User: The target is the flagellar protein FliJ from Treponema.

Target sequence: MKRFSFNLQKLLQLREFEEKNAKTALAAAVSEAERIKNELKSVALERVRVNKTRNENVDTLFLITLEHYVNRLDVRKEELLENLAEAELLIEQRRAVFAAAMQKRSVLDKLKEKQYAAWRKENAKAEESALEDAFRKN

Starting minibinder: MTEEERVEQALVDLTPILMRLKAAYDRSAARYGPDSRRSRRLAGLIATVDARIAALTARNEELVNAS

A model of the two together, with the target as the first chain:
């Protein structure tokens, strides 16, 4: 009895490896975007805290110092928003690469399953014929 | 040979070629950068071979489904 062998197994293994790499690259891009979002949240909370201090204080020199700090927070926010936009574009690019890799692997999985089903059907016929021949001889 | 057998053999033959091209690209990108002339040339060859493999894989699926 012949064992099942998929003649495109090496190609399937290559497509599986590519899919895994694309998934890892997508996960890394998502993690970077989350890091940037967390930093934006931190900047926003600091901006609120500074505004409360500003509203509770009457010292002119101190308020001038806080205004410079607020300006630096606003510059940092704009930088992070730009970086986030770039990170989100990268996520979309990596998602498309992963989807394409997944589809290429999926086609080969389906081909393997169809070949296996055909192989099983052929082996079932051969076993039935061999049993019938053995029975007749007895 | 049937068309199904010819397509399957072409896929078997092209697979190691694609693997060797990808390995050569990885070495070139690591040594010279992904934007070097050699790396870009290898990426173009990889894209061409990969497109042919994808087309043959789709044709193979059609032939298997027809039987």
């Amino acid at each position: 009895m012949k064992r099942f062998s998929f003649n495109l197994q090496k190609l399937l293994q290559l497509r599986e490896f590519e899919e895994k790499n694309a998934k890892t690259a997508l996960a890394a891009a998502v993690s970077e975007a989350e890091r940037i979002k967390n930093e934006l949240k931190s900047v926003a909370l600091e901006r609120v805290r500074v505004n409360k201090t500003r509203n509770e204080n009457v010292d002119t020199l101190f308020l001038i110092t806080l205004e410079h700090y607020v300006n630096r927070l606003d510059v940092r926010k704009e930088e992070l928003l730009e970086n986030l936009a770039e990170a989100e574009l990268l996520i979309e690019q990596r998602r498309a690469v992963f989807a394409a890799a997944m589809q290429k692997r999926s086609v080969l999985d389906k081909l393997k399953e169809k070949q296996y089903a055909a192989w099983r059907k052929e082996n079932a016929k051969a076993e039935e014929s061999a049993l019938e021949d053995a029975f007749r001889k007895n | 040979m049937t068309e199904e057998e010819r397509v399957e053999q072409a896929l078997v033959d092209l697979t190691p070629i694609l693997m060797r091209l990808k390995a050569a690209y990885d070495r070139s990108a690591a040594r010279y950068g992904p934007d070097s002339r050699r790396s870009r040339r290898l990426a173009g060859l990889i894209a061409t071979v990969d497109a042919r493999i994808a087309a043959l894989t789709a044709r193979n699926e059609e032939l298997v489904n027809a039987s």

All structures and binding outcomes here are computed predictions, with nothing measured in an assay. What does L11→Y + T57→M do to the binder in the first round?

Expert: It makes a poorer predicted binder. Originally, binder L11 in helix 1 rests against target L8, and binder T57 in helix 2 against target V107 and L108. The variant has no reliable modelled placement. The larger side chains may crowd this hydrophobic surface, but neither can be blamed individually. The starting design remains the parent sequence.

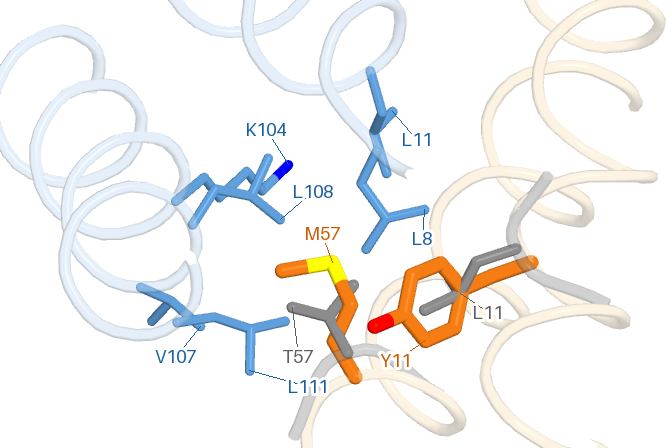
L11→Y + T57→M near target L8, V107 and L108, with old side chains gray, new ones orange and target residues blue. Throughout, dashed lines are the polar contacts of just the one model drawn; a bond that most other predictions lack is treated as absent in the text.

User: How about L11→S + V64→I?

Expert: Predicted binding is about the same, so neither mutation is kept. Serine still touches target L8. In helix 2, isoleucine retains valine's contact with target K114 but loses L111. Elsewhere, binder E8 gains a hydrogen bond to target Q115 and binder V12 reaches target L8, while binder T57 leaves target V107. These gains and losses may cancel.

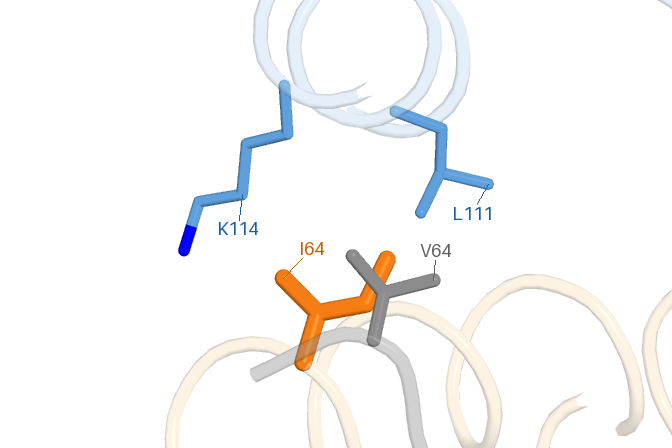
V64→I beside target L111 and K114.

User: What happens with L11→V + D50→L?

Expert: The result is a poorer predicted binder, and the parent sequence stays. Binder D50 in helix 2 forms salt bridges with target R15 and K104, which leucine cannot make. That is a plausible cost, although the variant's placement is uncertain and the side chain facing target L8 shortens too.

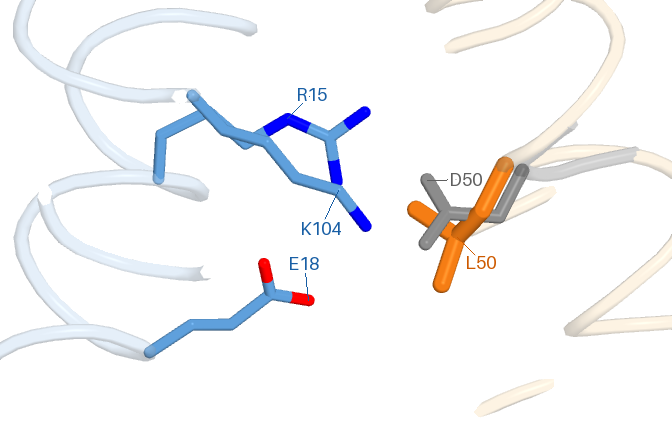
D50→L overlaid on the parent's pose, near target R15, E18 and K104.

User: And T15→F alone?

Expert: This is a poorer predicted binder and is dropped. Binder T15 in helix 1 lies against target K10 and L11. An aromatic ring may be hard to accommodate in this particular sequence, but there is no dependable complex to confirm that.

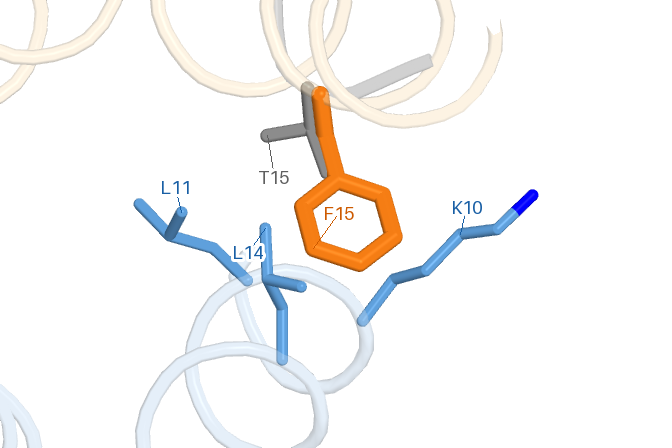
T15→F on the parent's pose, with target K10, L11 and L14.

User: What does E8→D do?

Expert: It yields a poorer predicted binder, so glutamate stays. Binder E8 in helix 1 hydrogen bonds to target N7, and the variant cannot be placed with confidence. Aspartate keeps the charge, so its different geometry or lower helix propensity may be responsible.

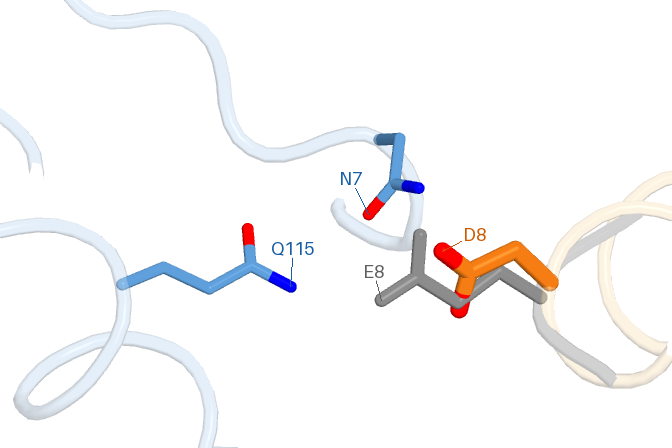
E8→D superimposed on the parent's pose, beside target N7 and Q115.

User: How does E8→M + N60→E fare?

Expert: A poorer predicted binder comes out, and both mutations are discarded. Methionine gives up the polar group suited to target N7. Binder N60 in helix 2 only grazes target L8 and L111, and glutamate would put a charge near those leucines. Either could hurt, but the new contacts are uncertain.

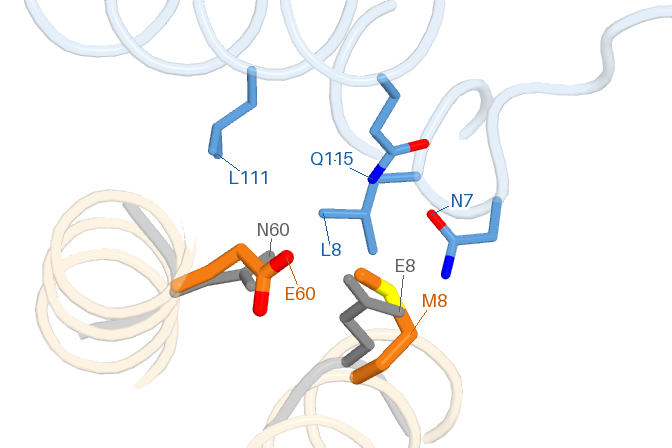
E8→M + N60→E on the parent's pose, near target N7, L8 and L111.

User: What about L18→I?

Expert: Predicted binding hardly changes, and leucine is retained. Binder L18 in helix 1 sits against target L14, which isoleucine only brushes. Binder K22 also comes near target R15, another positive charge. Close packing at position 18 thus seems not to be essential.

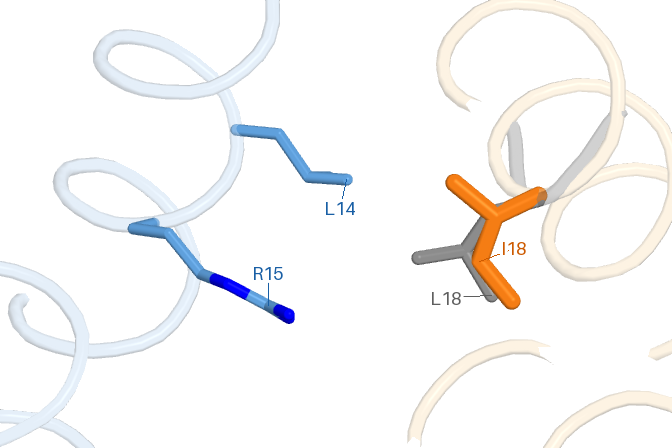
L18→I next to target L14 and R15.

User: What follows from I53→N?

Expert: The variant is a poorer predicted binder and is set aside. Binder I53 in helix 2 meets target L11, whereas the asparagine variant finds no convincing placement. A polar amide probably substitutes badly for a hydrocarbon against that leucine.

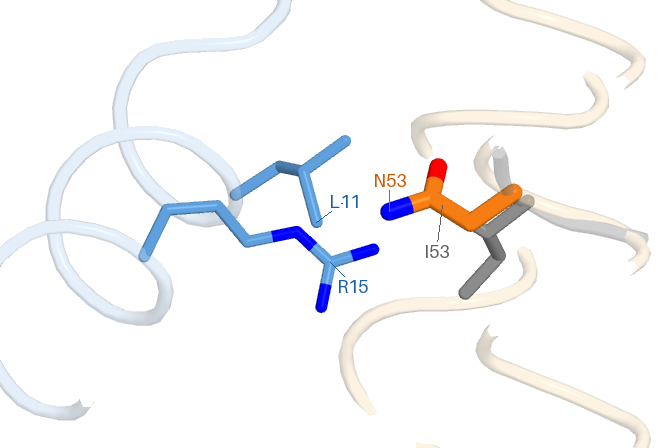
I53→N overlaid on the parent's pose, with target L11 and R15.

User: And L11→Y + T15→W?

Expert: Together they give a poorer predicted binder, leaving the parent sequence unchanged. Large aromatics replace the leucine touching target L8 and the threonine touching target K10 and L11. Crowding is possible, but no trustworthy complex emerges, and neither mutation is isolated.

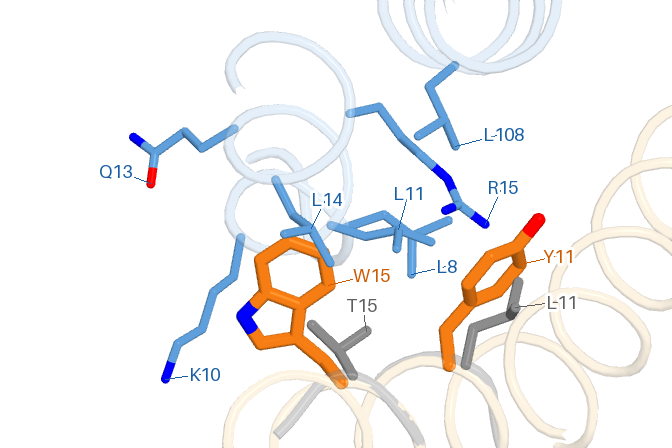
L11→Y + T15→W on the parent's pose, near target L8, K10, L11 and L14.

User: What does A54→V do?

Expert: It makes a far better predicted binder. Binder A54 in helix 2 scarcely reaches target R15, while valine settles against target K104. Its extra methyl groups plausibly fill space along the hydrocarbon part of that lysine, whose charged tip pairs with binder D50. This variant becomes the parent sequence.

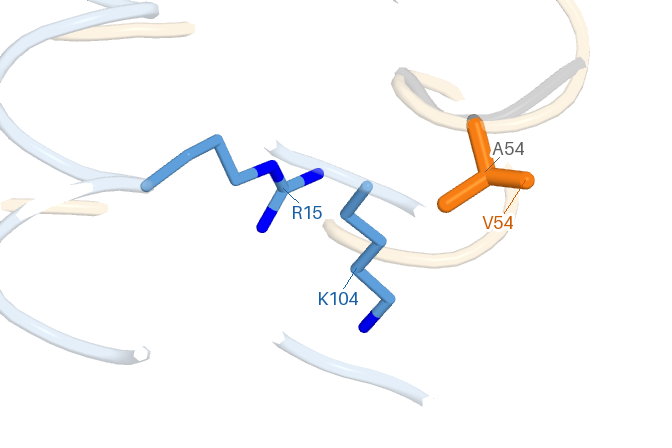
A54→V beside target R15 and K104.

User: On that parent sequence, how does E8→S + L11→A fare?

Expert: This is a better predicted binder, and both mutations carry forward. Serine preserves the hydrogen bond to target N7. Alanine largely withdraws from target L8, but binder V12 now contacts both N7 and L8, suggesting that smaller neighbours let it settle closer. Binder E61 gains a salt bridge to target K110, while binder T57 and N65 lose their respective contacts with target V107 and K114. The credit belongs to the pair.

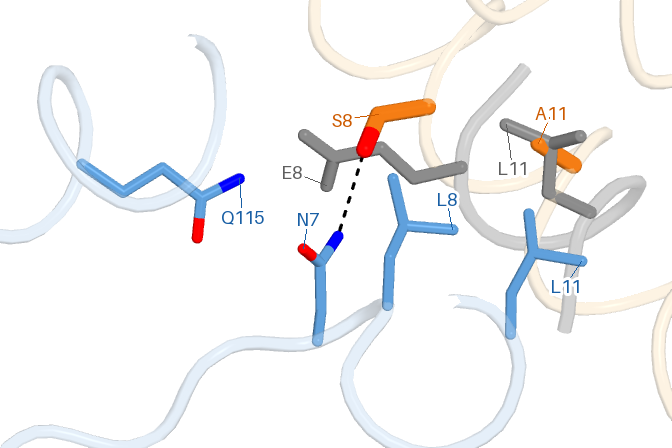
E8→S + L11→A near target N7, L8, L11 and Q115.

User: What about L45→Q + E61→L?

Expert: The pair produces a better predicted binder, which becomes the parent sequence. Both positions are in helix 2. Binder E61 touches target V107 and pairs with K110; leucine trades the salt bridge for packing across target V107, K110 and L111. That broader nonpolar contact probably helps. Binder position 45 has no consistent target contact before or after, though its contribution cannot be excluded.

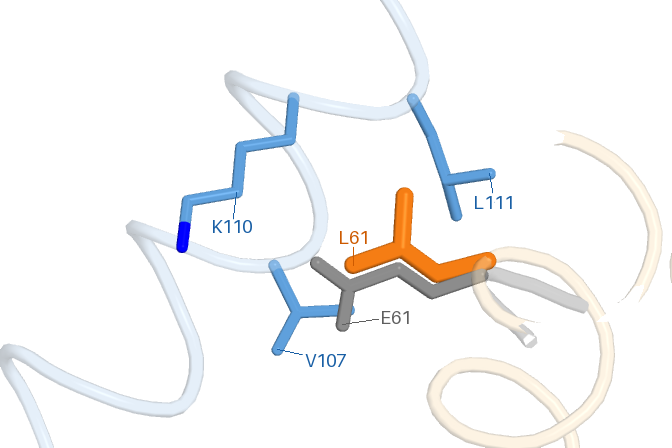
E61→L with target V107, K110 and L111.

User: What is the effect of I53→K?

Expert: A far poorer predicted binder results, so isoleucine stays. The variant has no reliable placement, and lysine would bring a charge to where isoleucine meets target L11. Together with the asparagine round, this suggests the position needs a hydrophobic side chain.

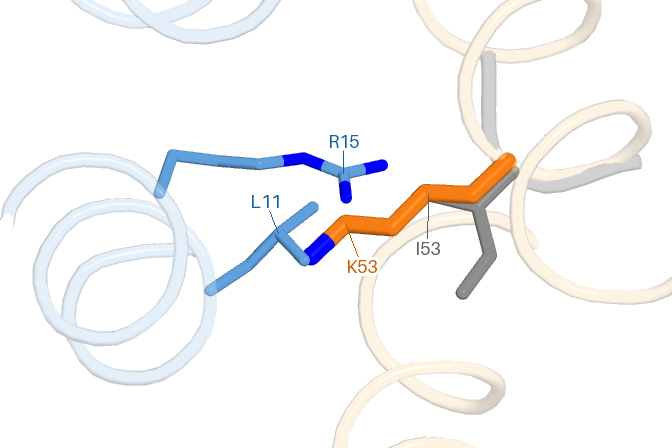
I53→K on the parent's pose, near target L11 and R15.

User: And R6→I + N60→L?

Expert: Predicted binding stays roughly level, and neither is adopted. Binder position 6 in helix 1 makes no lasting target contact with either residue. Binder N60 already lies against target L111 in this parent sequence, and leucine simply does the same.

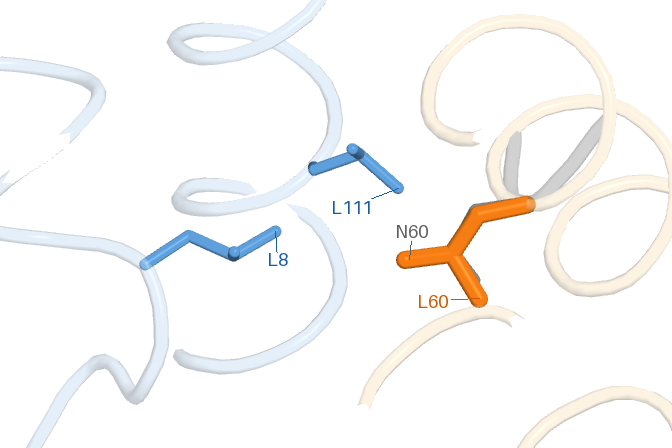
N60→L beside target L8 and L111.

User: How does D50→H + L61→I turn out?

Expert: It is a far poorer predicted binder and is discarded. The modelled binder moves to another site, where its H50 meets target F62 and its I61 skims the target's L61 and I64. The salt bridges to target R15 and K104 disappear, as does the packing against V107, K110 and L111. Losing the negative charge is a plausible cause, consistent with the D50→L round, but both rounds include a second mutation.

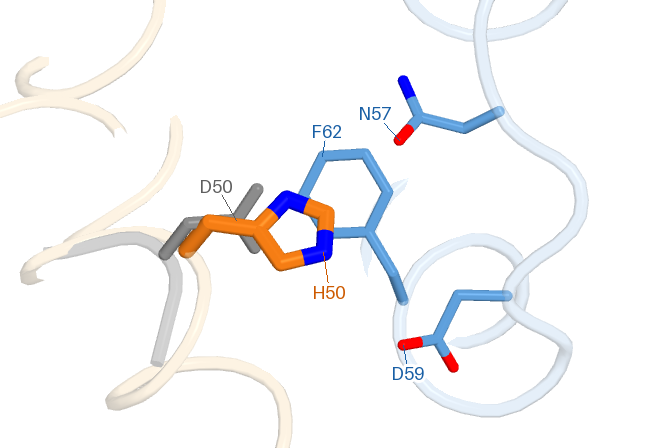
D50→H with the parent binder laid onto the new pose, near target N57, D59 and F62.

User: What happens with S8→A + T15→F?

Expert: The variant is a comparable predicted binder, so the parent sequence stands. Alanine loses the hydrogen bond to target N7. Phenylalanine keeps threonine's contacts with target K10 and L11 and adds L14, which binder L18 relinquishes. Since T15→F alone hurts the starting design, tolerance of the ring appears to depend on the surrounding sequence.

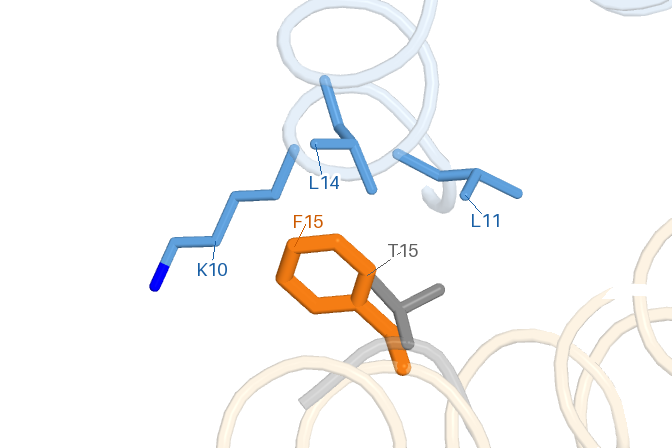
T15→F among target K10, L11 and L14.

User: What about K22→R + V64→Y?

Expert: There is little change in predicted binding, and neither is kept. In helix 1, arginine preserves lysine's contact with target L14 and salt bridge to E18, and adds packing against E18. Tyrosine extends valine's contact with target K114 to L111 and Q115. Binder T57 also reaches target L111, and binder N65 regains its hydrogen bond to target K114. The contacts do not explain why no benefit follows.

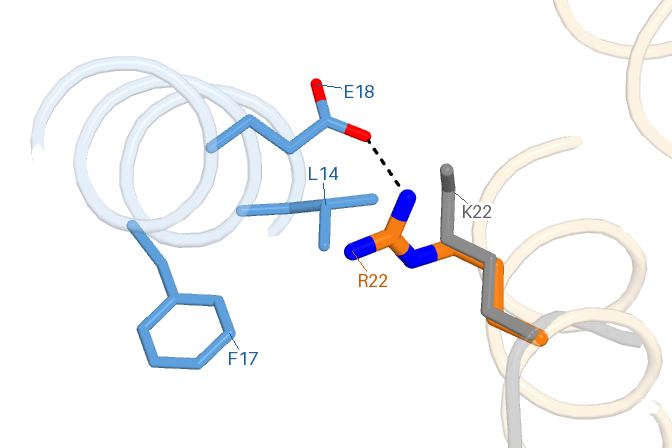
K22→R near target L14, F17 and E18.

User: Which design is best overall, and what does this target want from a binder?

Expert: The best carries E8→S + L11→A + L45→Q + A54→V + E61→L. It is a far better predicted binder than the start, with a confidently modelled interface.

Its sequence: MTEEERVSQAAVDLTPILMRLKAAYDRSAARYGPDSRRSRRLAGQIATVDARIVALTARNLELVNAS

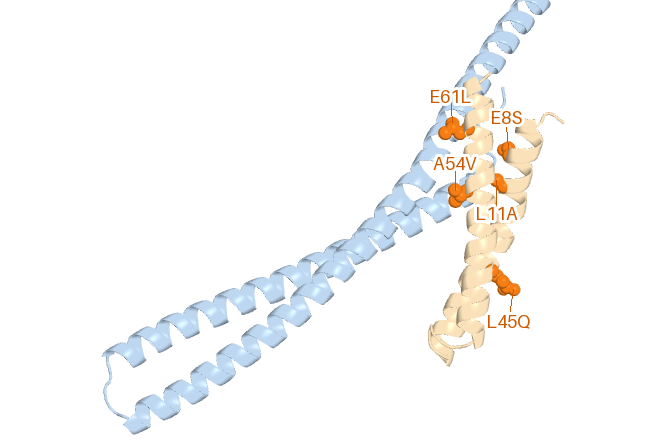
The whole final complex, with the target pale blue, the binder pale orange and side chains that differ from the start as orange spheres.

The predictions favor two helices covering the target's leucine-rich surface with medium-sized nonpolar side chains. In helix 2, these are binder I53 against target L11, binder V54 against target K104, and binder L61 across target V107, K110 and L111. Valine at 54 is the only improvement traced to a single mutation. Binder T57, N60 and V64 extend the contact to target L108, L111 and K114. In helix 1, binder V12, T15 and L18 cover target L8, K10, L11 and L14, and small residues are favored jointly at binder positions 8 and 11.

The favored design also matches nearby polar groups: binder S8 hydrogen bonds to target N7, a positive residue at binder position 22 pairs with target E18, and binder D50 bridges target R15 and K104 despite lying near E18.

The predictions argue against polar or charged residues at binder position 53 and aspartate at 8. Less conclusively, because the mutations come in pairs, they disfavor replacing D50 or putting tyrosine at 11. Aromatics at 15 are risky, and extra bulk at 22 and 64 adds contact without improving predicted binding.